User: The target is a recombinase domain-containing protein from an Acidobacteriota bacterium.

Target sequence: MHLVLARHYIENLREEVKKGMREKAEQGIFPSRPPLGYRNNKAERTIEINPDIASIVKRIFELYASGQYSLSELRRVIRAETGKTLSKAHLHTTLINPFYTGNFVWGGKLYRGTHPRIYQPGFIRTRAKRPAEPQ

Starting nanobody sequence: QVQLVESGGGLVQAGGSLRLSCAASGFTFGISGMHWYRQAPGKEREWVAAISFTIDITHYADSVKGRFTISRDNAKNTVYLQMNSLKPEDTAVYYCNVIRVRRGGRDIEYWGQGTQVTVSA

A model of the two together, with the target as the first chain:
Amino acid sequence: MHLVLARHYIENLREEVKKGMREKAEQGIFPSRPPLGYRNNKAERTIEINPDIASIVKRIFELYASGQYSLSELRRVIRAETGKTLSKAHLHTTLINPFYTGNFVWGGKLYRGTHPRIYQPGFIRTRAKRPAEPQ
Amino acid sequence: QVQLVESGGGLVQAGGSLRLSCAASGFTFGISGMHWYRQAPGKEREWVAAISFTIDITHYADSVKGRFTISRDNAKNTVYLQMNSLKPEDTAVYYCNVIRVRRGGRDIEYWGQGTQVTVSA
Repeated sequence: MHLVLARHYIENLREEVKKGMREKAEQGIFPSRPPLGYRNNKAERTIEINPDIASIVKRIFELYASGQYSLSELRRVIRAETGKTLSKAHLHTTLINPFYTGNFVWGGKLYRGTHPRIYQPGFIRTRAKRPAEPQ
Repeated sequence: QVQLVESGGGLVQAGGSLRLSCAASGFTFGISGMHWYRQAPGKEREWVAAISFTIDITHYADSVKGRFTISRDNAKNTVYLQMNSLKPEDTAVYYCNVIRVRRGGRDIEYWGQGTQVTVSA
């Protein structure tokens, strides 16, 4: 295959993938792997709650909202309660992710998500307190 | 100062069931959950299931969900793992584990010696 034709073919495939992902985002469906507590439903092409992990996510937000735990302490408490080990980075990413407030960012744009919420509509504070400020 | 003893392992045919027990003794005050792990030959130890005493919920690895059930008997300081629809890939040494979190200090992990589960094809 001529080099120019092969490159053009690859660029066309990339544009088709981007279009498909943008179409999903416009429909309110996060077009990639969903965050902790969720999973893809292949049959319905939607995002659903993963109940076993969602209870852990709910616990993470509840403990963090108390204001009594650093990320390091939160990680250790979650491990002691559930046996699951999460990195401090993963905890931080989870706590600030707009997905848990019903929104997501894709391609630099904020979208309203159609996914169910782990909490009842009341709210989850994803930026209430930043953990581990250097001191 | 916490001792954990697993029991109930054995040899079983695929599709069969086993019930594991983890009995805790010694100073068990302040333990917030009990956890099951397993380790197959040549593999890393993996988390299987857990029960939280503080929020009274259970958790399972995807590989065992719907087949395994963890439960607790507070009167006996014992946690159980009911394993149904067993598969050869469930063959492993099963360990129970507790973690005591110490504020301002190092956490203390307690492990049992394990119980062998072997599932024949």

Advisor: All structures and binding changes discussed here are computational predictions, not experimental observations.

User: Numbering sequentially along each chain, what does the swap Ile57Leu in the binder's CDR2 do?

Advisor: It is predicted to strengthen binding. Isoleucine rests against target Ser55, whereas leucine reaches target Ile56 and Thr82, and binder His59 trades its contact with Thr82 for target Lys84. Moving the side chain's branch outward probably gives a better fit. Leu57 joins the baseline, the best design so far.

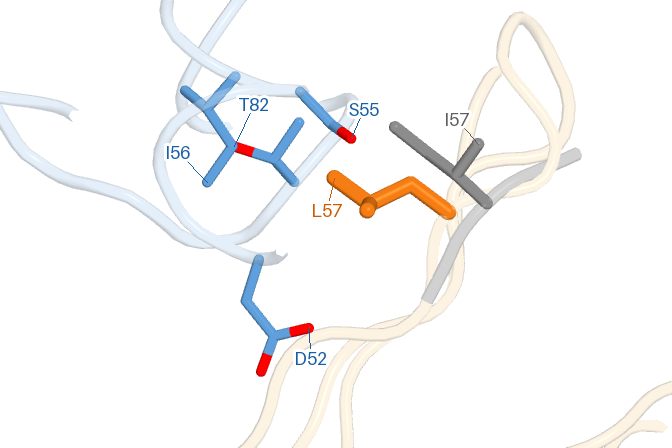
Ile57Leu near target Asp52, Ser55, Ile56 and Thr82, with the old side chain gray, the new one orange and target residues blue. Only one of the repeated predictions is pictured each time, with dashes for its possible hydrogen bonds; the description keeps to bonds found in a majority of the models.

User: What about Thr54Gln in the same loop?

Advisor: It ranks lower than the baseline. Threonine hydrogen-bonds to target Glu81, while glutamine touches that residue without bonding. Binder Leu57 also loses contact with target Ile56 and Thr82. Glutamine may be too long to place its polar group well, and Thr54 stays.

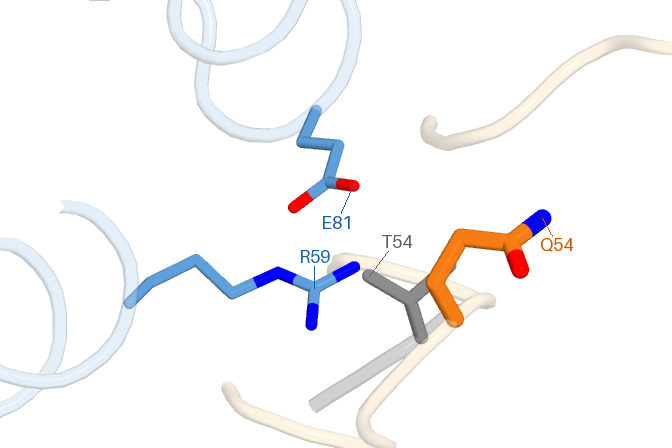
Thr54Gln with target Arg59 and Glu81.

User: How does Gly33Ala in CDR1 fare?

Advisor: It is expected to reduce affinity. Glycine only grazes target Ala80 and Glu81. Alanine sits against Glu81, but binder Ser32 loses its contact there, and binder Leu57 parts from target Thr82. Even a methyl group seems to displace its neighbours, so glycine remains.

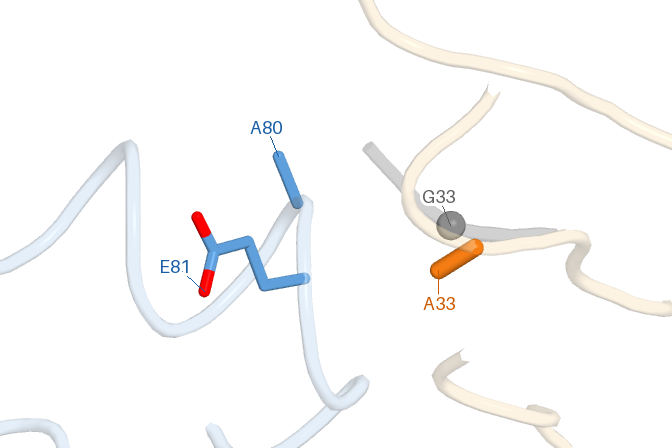
Gly33Ala beside target Ala80 and Glu81.

User: And Ile51Arg in CDR2?

Advisor: The prediction is essentially unchanged. Both side chains make only marginal contact with target Glu81, which may be why such different chemistry matters so little. The baseline keeps Ile51.

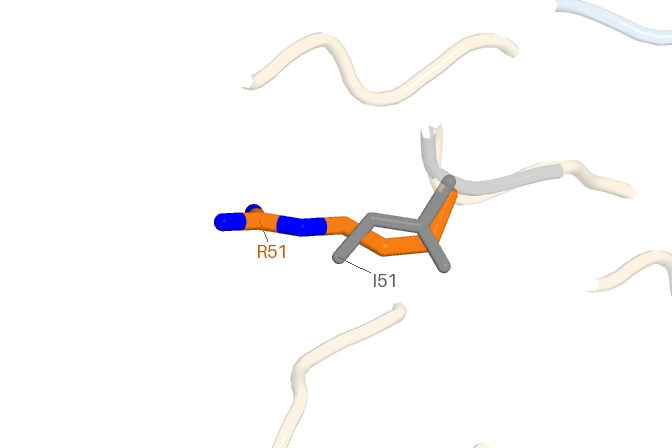
Ile51Arg, with no target residue near enough to be drawn.

User: What happens with Glu109Tyr in CDR3?

Advisor: This step comes out ahead in the prediction. A salt bridge to target Arg79 gives way to a hydrogen bond, and binder Ser52 gains a hydrogen bond to target Glu81. An aromatic ring can also lie along an arginine side chain, which might help offset the lost charge pairing. Tyr109 is carried forward with Leu57.

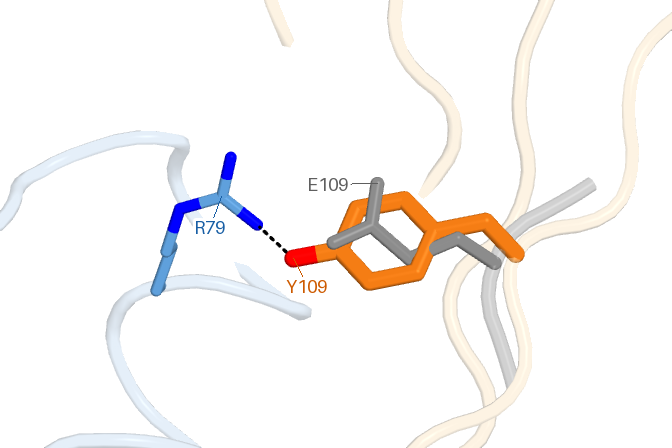
Glu109Tyr with target Arg79.

User: Back in CDR1, what does Gly33Arg do?

Advisor: It is predicted to weaken binding greatly. Where glycine just brushes target Ala80 and Glu81, arginine leaves the binder without a reliable placement, so its contacts are unknown. Together with the alanine result, this suggests there is little room for a side chain. Gly33 stays.

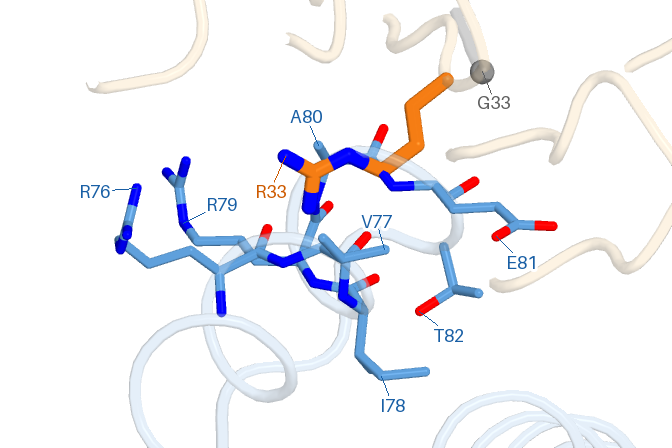
Gly33Arg laid onto the earlier design's pose, with target residues Arg76 through Thr82.

User: How about Ile99Asp in CDR3?

Advisor: It ranks far lower. Isoleucine lies against target Ala80, and with aspartate the arrangement of the complex becomes uncertain. A carboxylate is plausibly a poor partner for alanine's nonpolar methyl group. The swap is dropped.

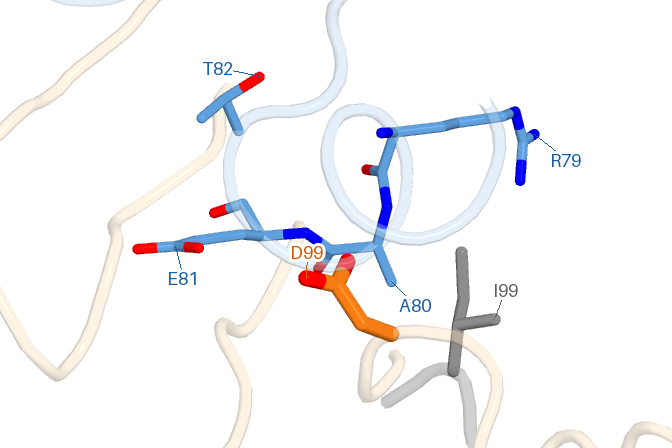
Ile99Asp superimposed on the earlier design's pose, near target Arg79, Ala80, Glu81 and Thr82.

User: What does Leu57Gln do in CDR2?

Advisor: It comes out behind in the prediction. In the current baseline, leucine touches target Ser55, Ile56 and Thr82, while glutamine keeps only Ser55. Binder His59 picks up Thr82, but the hydrogen bond from binder Ser52 to target Glu81 disappears. The patch appears to suit leucine's nonpolar shape, and Leu57 is retained.

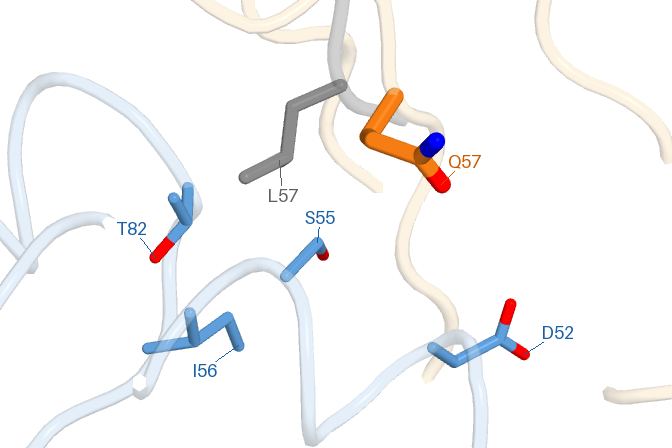
Leu57Gln with target Asp52, Ser55, Ile56 and Thr82.

User: And Tyr109Asp in CDR3?

Advisor: This swap is expected to reduce affinity sharply. Tyrosine hydrogen-bonds to target Arg79, which aspartate hardly reaches. Since the original glutamate does form a salt bridge there, aspartate is probably too short to make use of its charge. Tyr109 remains.

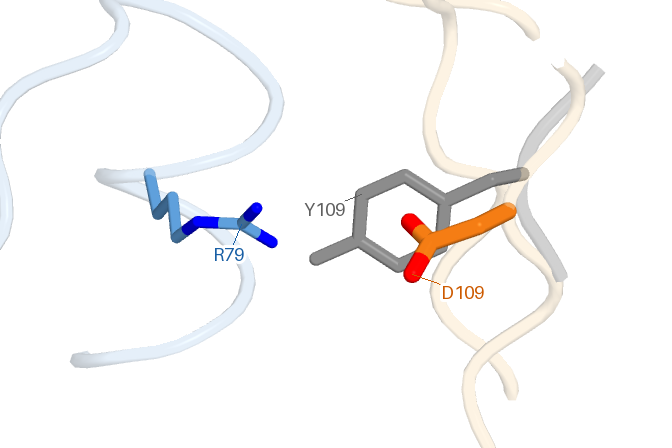
Tyr109Asp beside target Arg79.

User: What is the result of His35Val in CDR1?

Advisor: It falls far behind in the prediction. Histidine sits against target Ala80 and hydrogen-bonds to its backbone. Valine's side chain cannot make that bond, a possible cause, although the variant cannot be positioned with confidence. The baseline is unchanged.

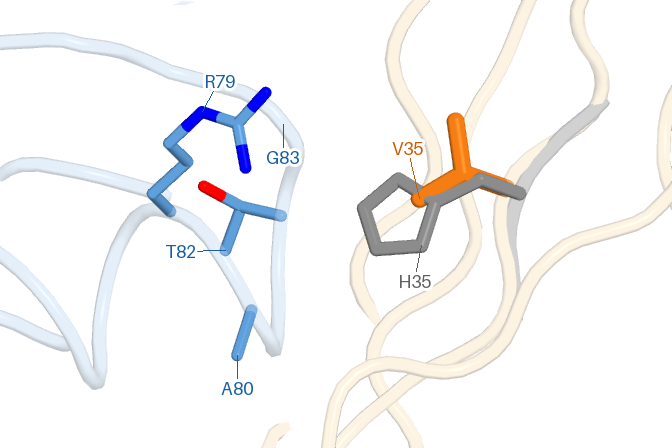
His35Val laid onto the earlier design's pose, with target Arg79, Ala80, Thr82 and Gly83.

User: What about His35Leu at the same position?

Advisor: It ranks much lower than the baseline. Leucine lacks the backbone bond and only skims target Arg79, Ala80 and Gly83, while binder Leu57 loses target Thr82. Both nonpolar replacements suggest that histidine's hydrogen bond, and perhaps its flat ring, matter here. His35 is kept.

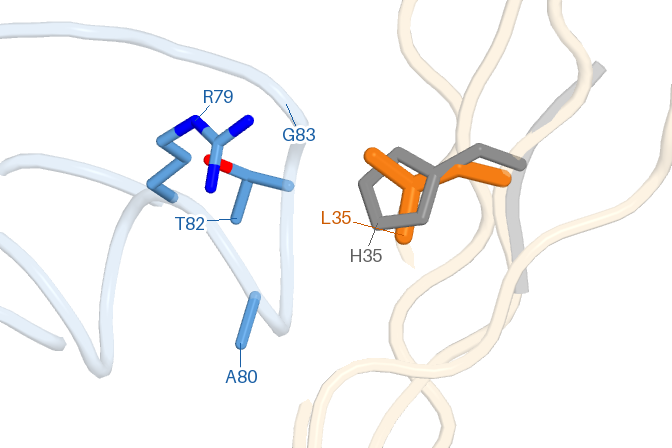
His35Leu near target Arg79, Ala80, Thr82 and Gly83.

User: How does Ile99Asn in CDR3 turn out?

Advisor: It is predicted to weaken binding substantially. No dependable structure emerges to show what replaces isoleucine's contact with target Ala80. Because neutral asparagine fares poorly, as aspartate does, the likely problem is lost nonpolar bulk and not charge alone. Ile99 stays.

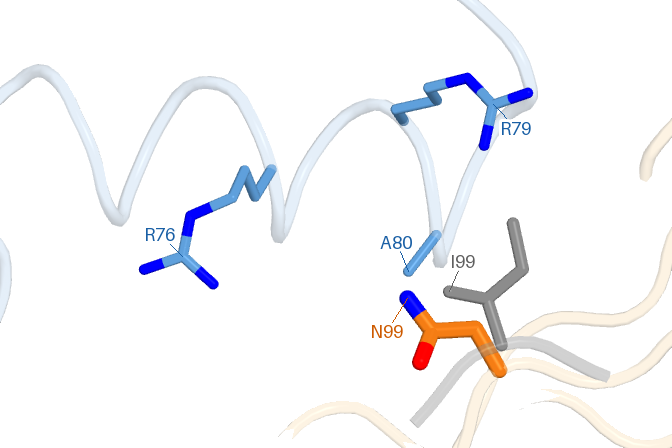
Ile99Asn overlaid on the earlier design's pose, with target Arg76, Arg79 and Ala80.

User: What does Ser32Trp in CDR1 do?

Advisor: It is expected to enhance affinity. Serine scarcely meets target Ala80 and Glu81, whereas tryptophan spreads across target Leu63, Tyr69, Val77 and Glu81. Its large ring probably covers a mostly hydrophobic patch that serine cannot reach. Trp32 enters the baseline alongside Leu57 and Tyr109.

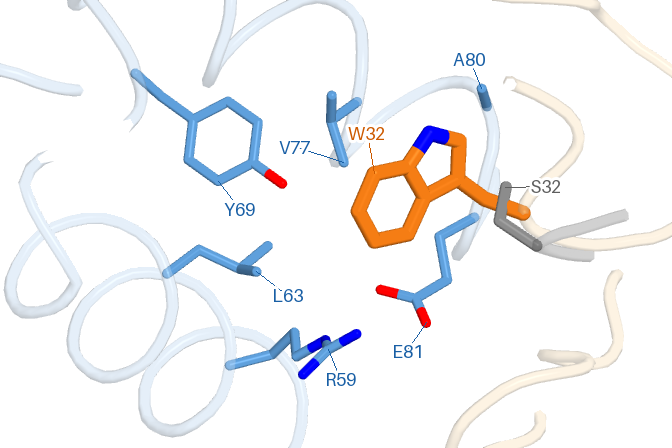
Ser32Trp with target Arg59, Leu63, Tyr69, Val77, Ala80 and Glu81.

User: And Ile55Asn in CDR2?

Advisor: That step ranks far lower. Isoleucine leans on target Arg59, perhaps using the hydrocarbon stretch of the arginine, which a polar amide would suit less well. The variant's placement is too uncertain to confirm this. Ile55 is retained.

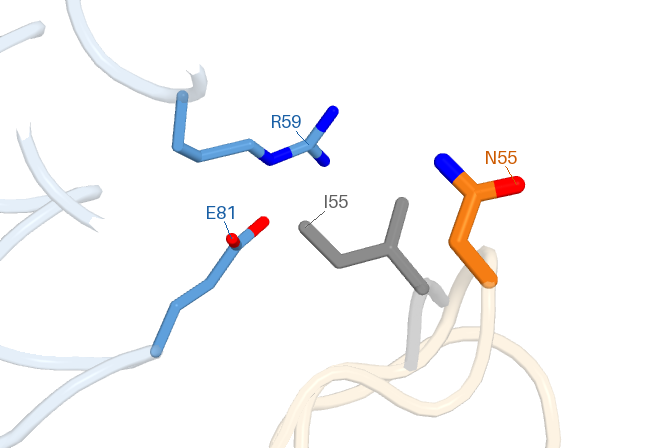
Ile55Asn near target Arg59 and Glu81.

User: What happens with Asp107Lys in CDR3?

Advisor: It is expected to reduce affinity by a wide margin. Aspartate lies against target Arg76 and forms a salt bridge with it. Lysine would put like charges together, so repulsion is a reasonable inference, though there is no trustworthy bound structure to inspect. Asp107 stays.

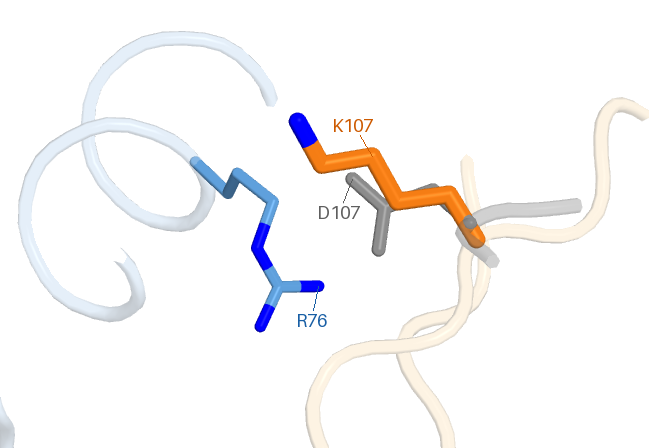
Asp107Lys laid onto the earlier design's pose, beside target Arg76.

User: How about Arg103His in the same loop?

Advisor: It comes out about level in the prediction. The salt bridge to target Glu73 becomes a hydrogen bond, so either polar contact appears to serve. The baseline keeps Arg103.

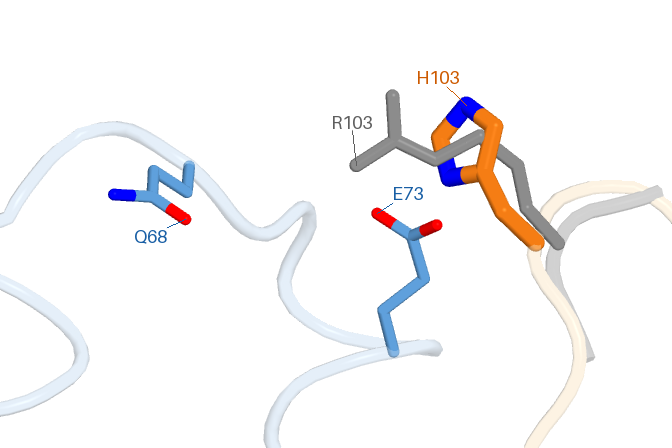
Arg103His with target Gln68 and Glu73.

User: Which design is best overall?

Advisor: The one combining Ser32Trp, Ile57Leu and Glu109Tyr. It ranks far higher than the starting nanobody, and its interface is predicted with confidence.

Final sequence: QVQLVESGGGLVQAGGSLRLSCAASGFTFGIWGMHWYRQAPGKEREWVAAISFTIDLTHYADSVKGRFTISRDNAKNTVYLQMNSLKPEDTAVYYCNVIRVRRGGRDIYYWGQGTQVTVSA

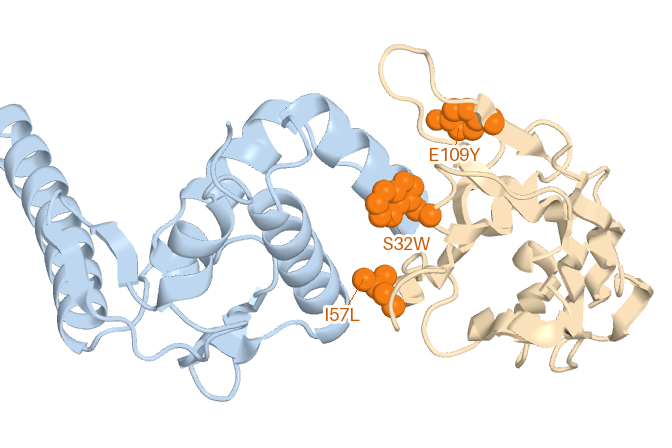
The whole final complex, with the target pale blue, the binder pale orange and the side chains that differ from the start as orange spheres.

User: What does this target want from a binder?

Advisor: The predictions favor nonpolar side chains fitted to a largely helical surface. Binder Trp32 supplies a large ring over target Leu63, Tyr69 and Val77, and binder Leu57 meets target Ile56 and Thr82. Binder Ile55 and Ile99 cover target Arg59 and Ala80, respectively.

They also favor polar groups with suitable reach: binder His35 to the backbone of target Ala80, a short hydrogen-bonding side chain like binder Thr54 to target Glu81, and binder Tyr109 to target Arg79. Acidic binder Asp107 complements target Arg76, while binder position 103 accepts arginine or histidine opposite target Glu73.

In the binder, the predictions argue against enlarging Gly33, putting polar residues at 55, 57 or 99, making position 35 aliphatic, lengthening Thr54 to glutamine, shortening position 109 to aspartate, or reversing the charge at 107.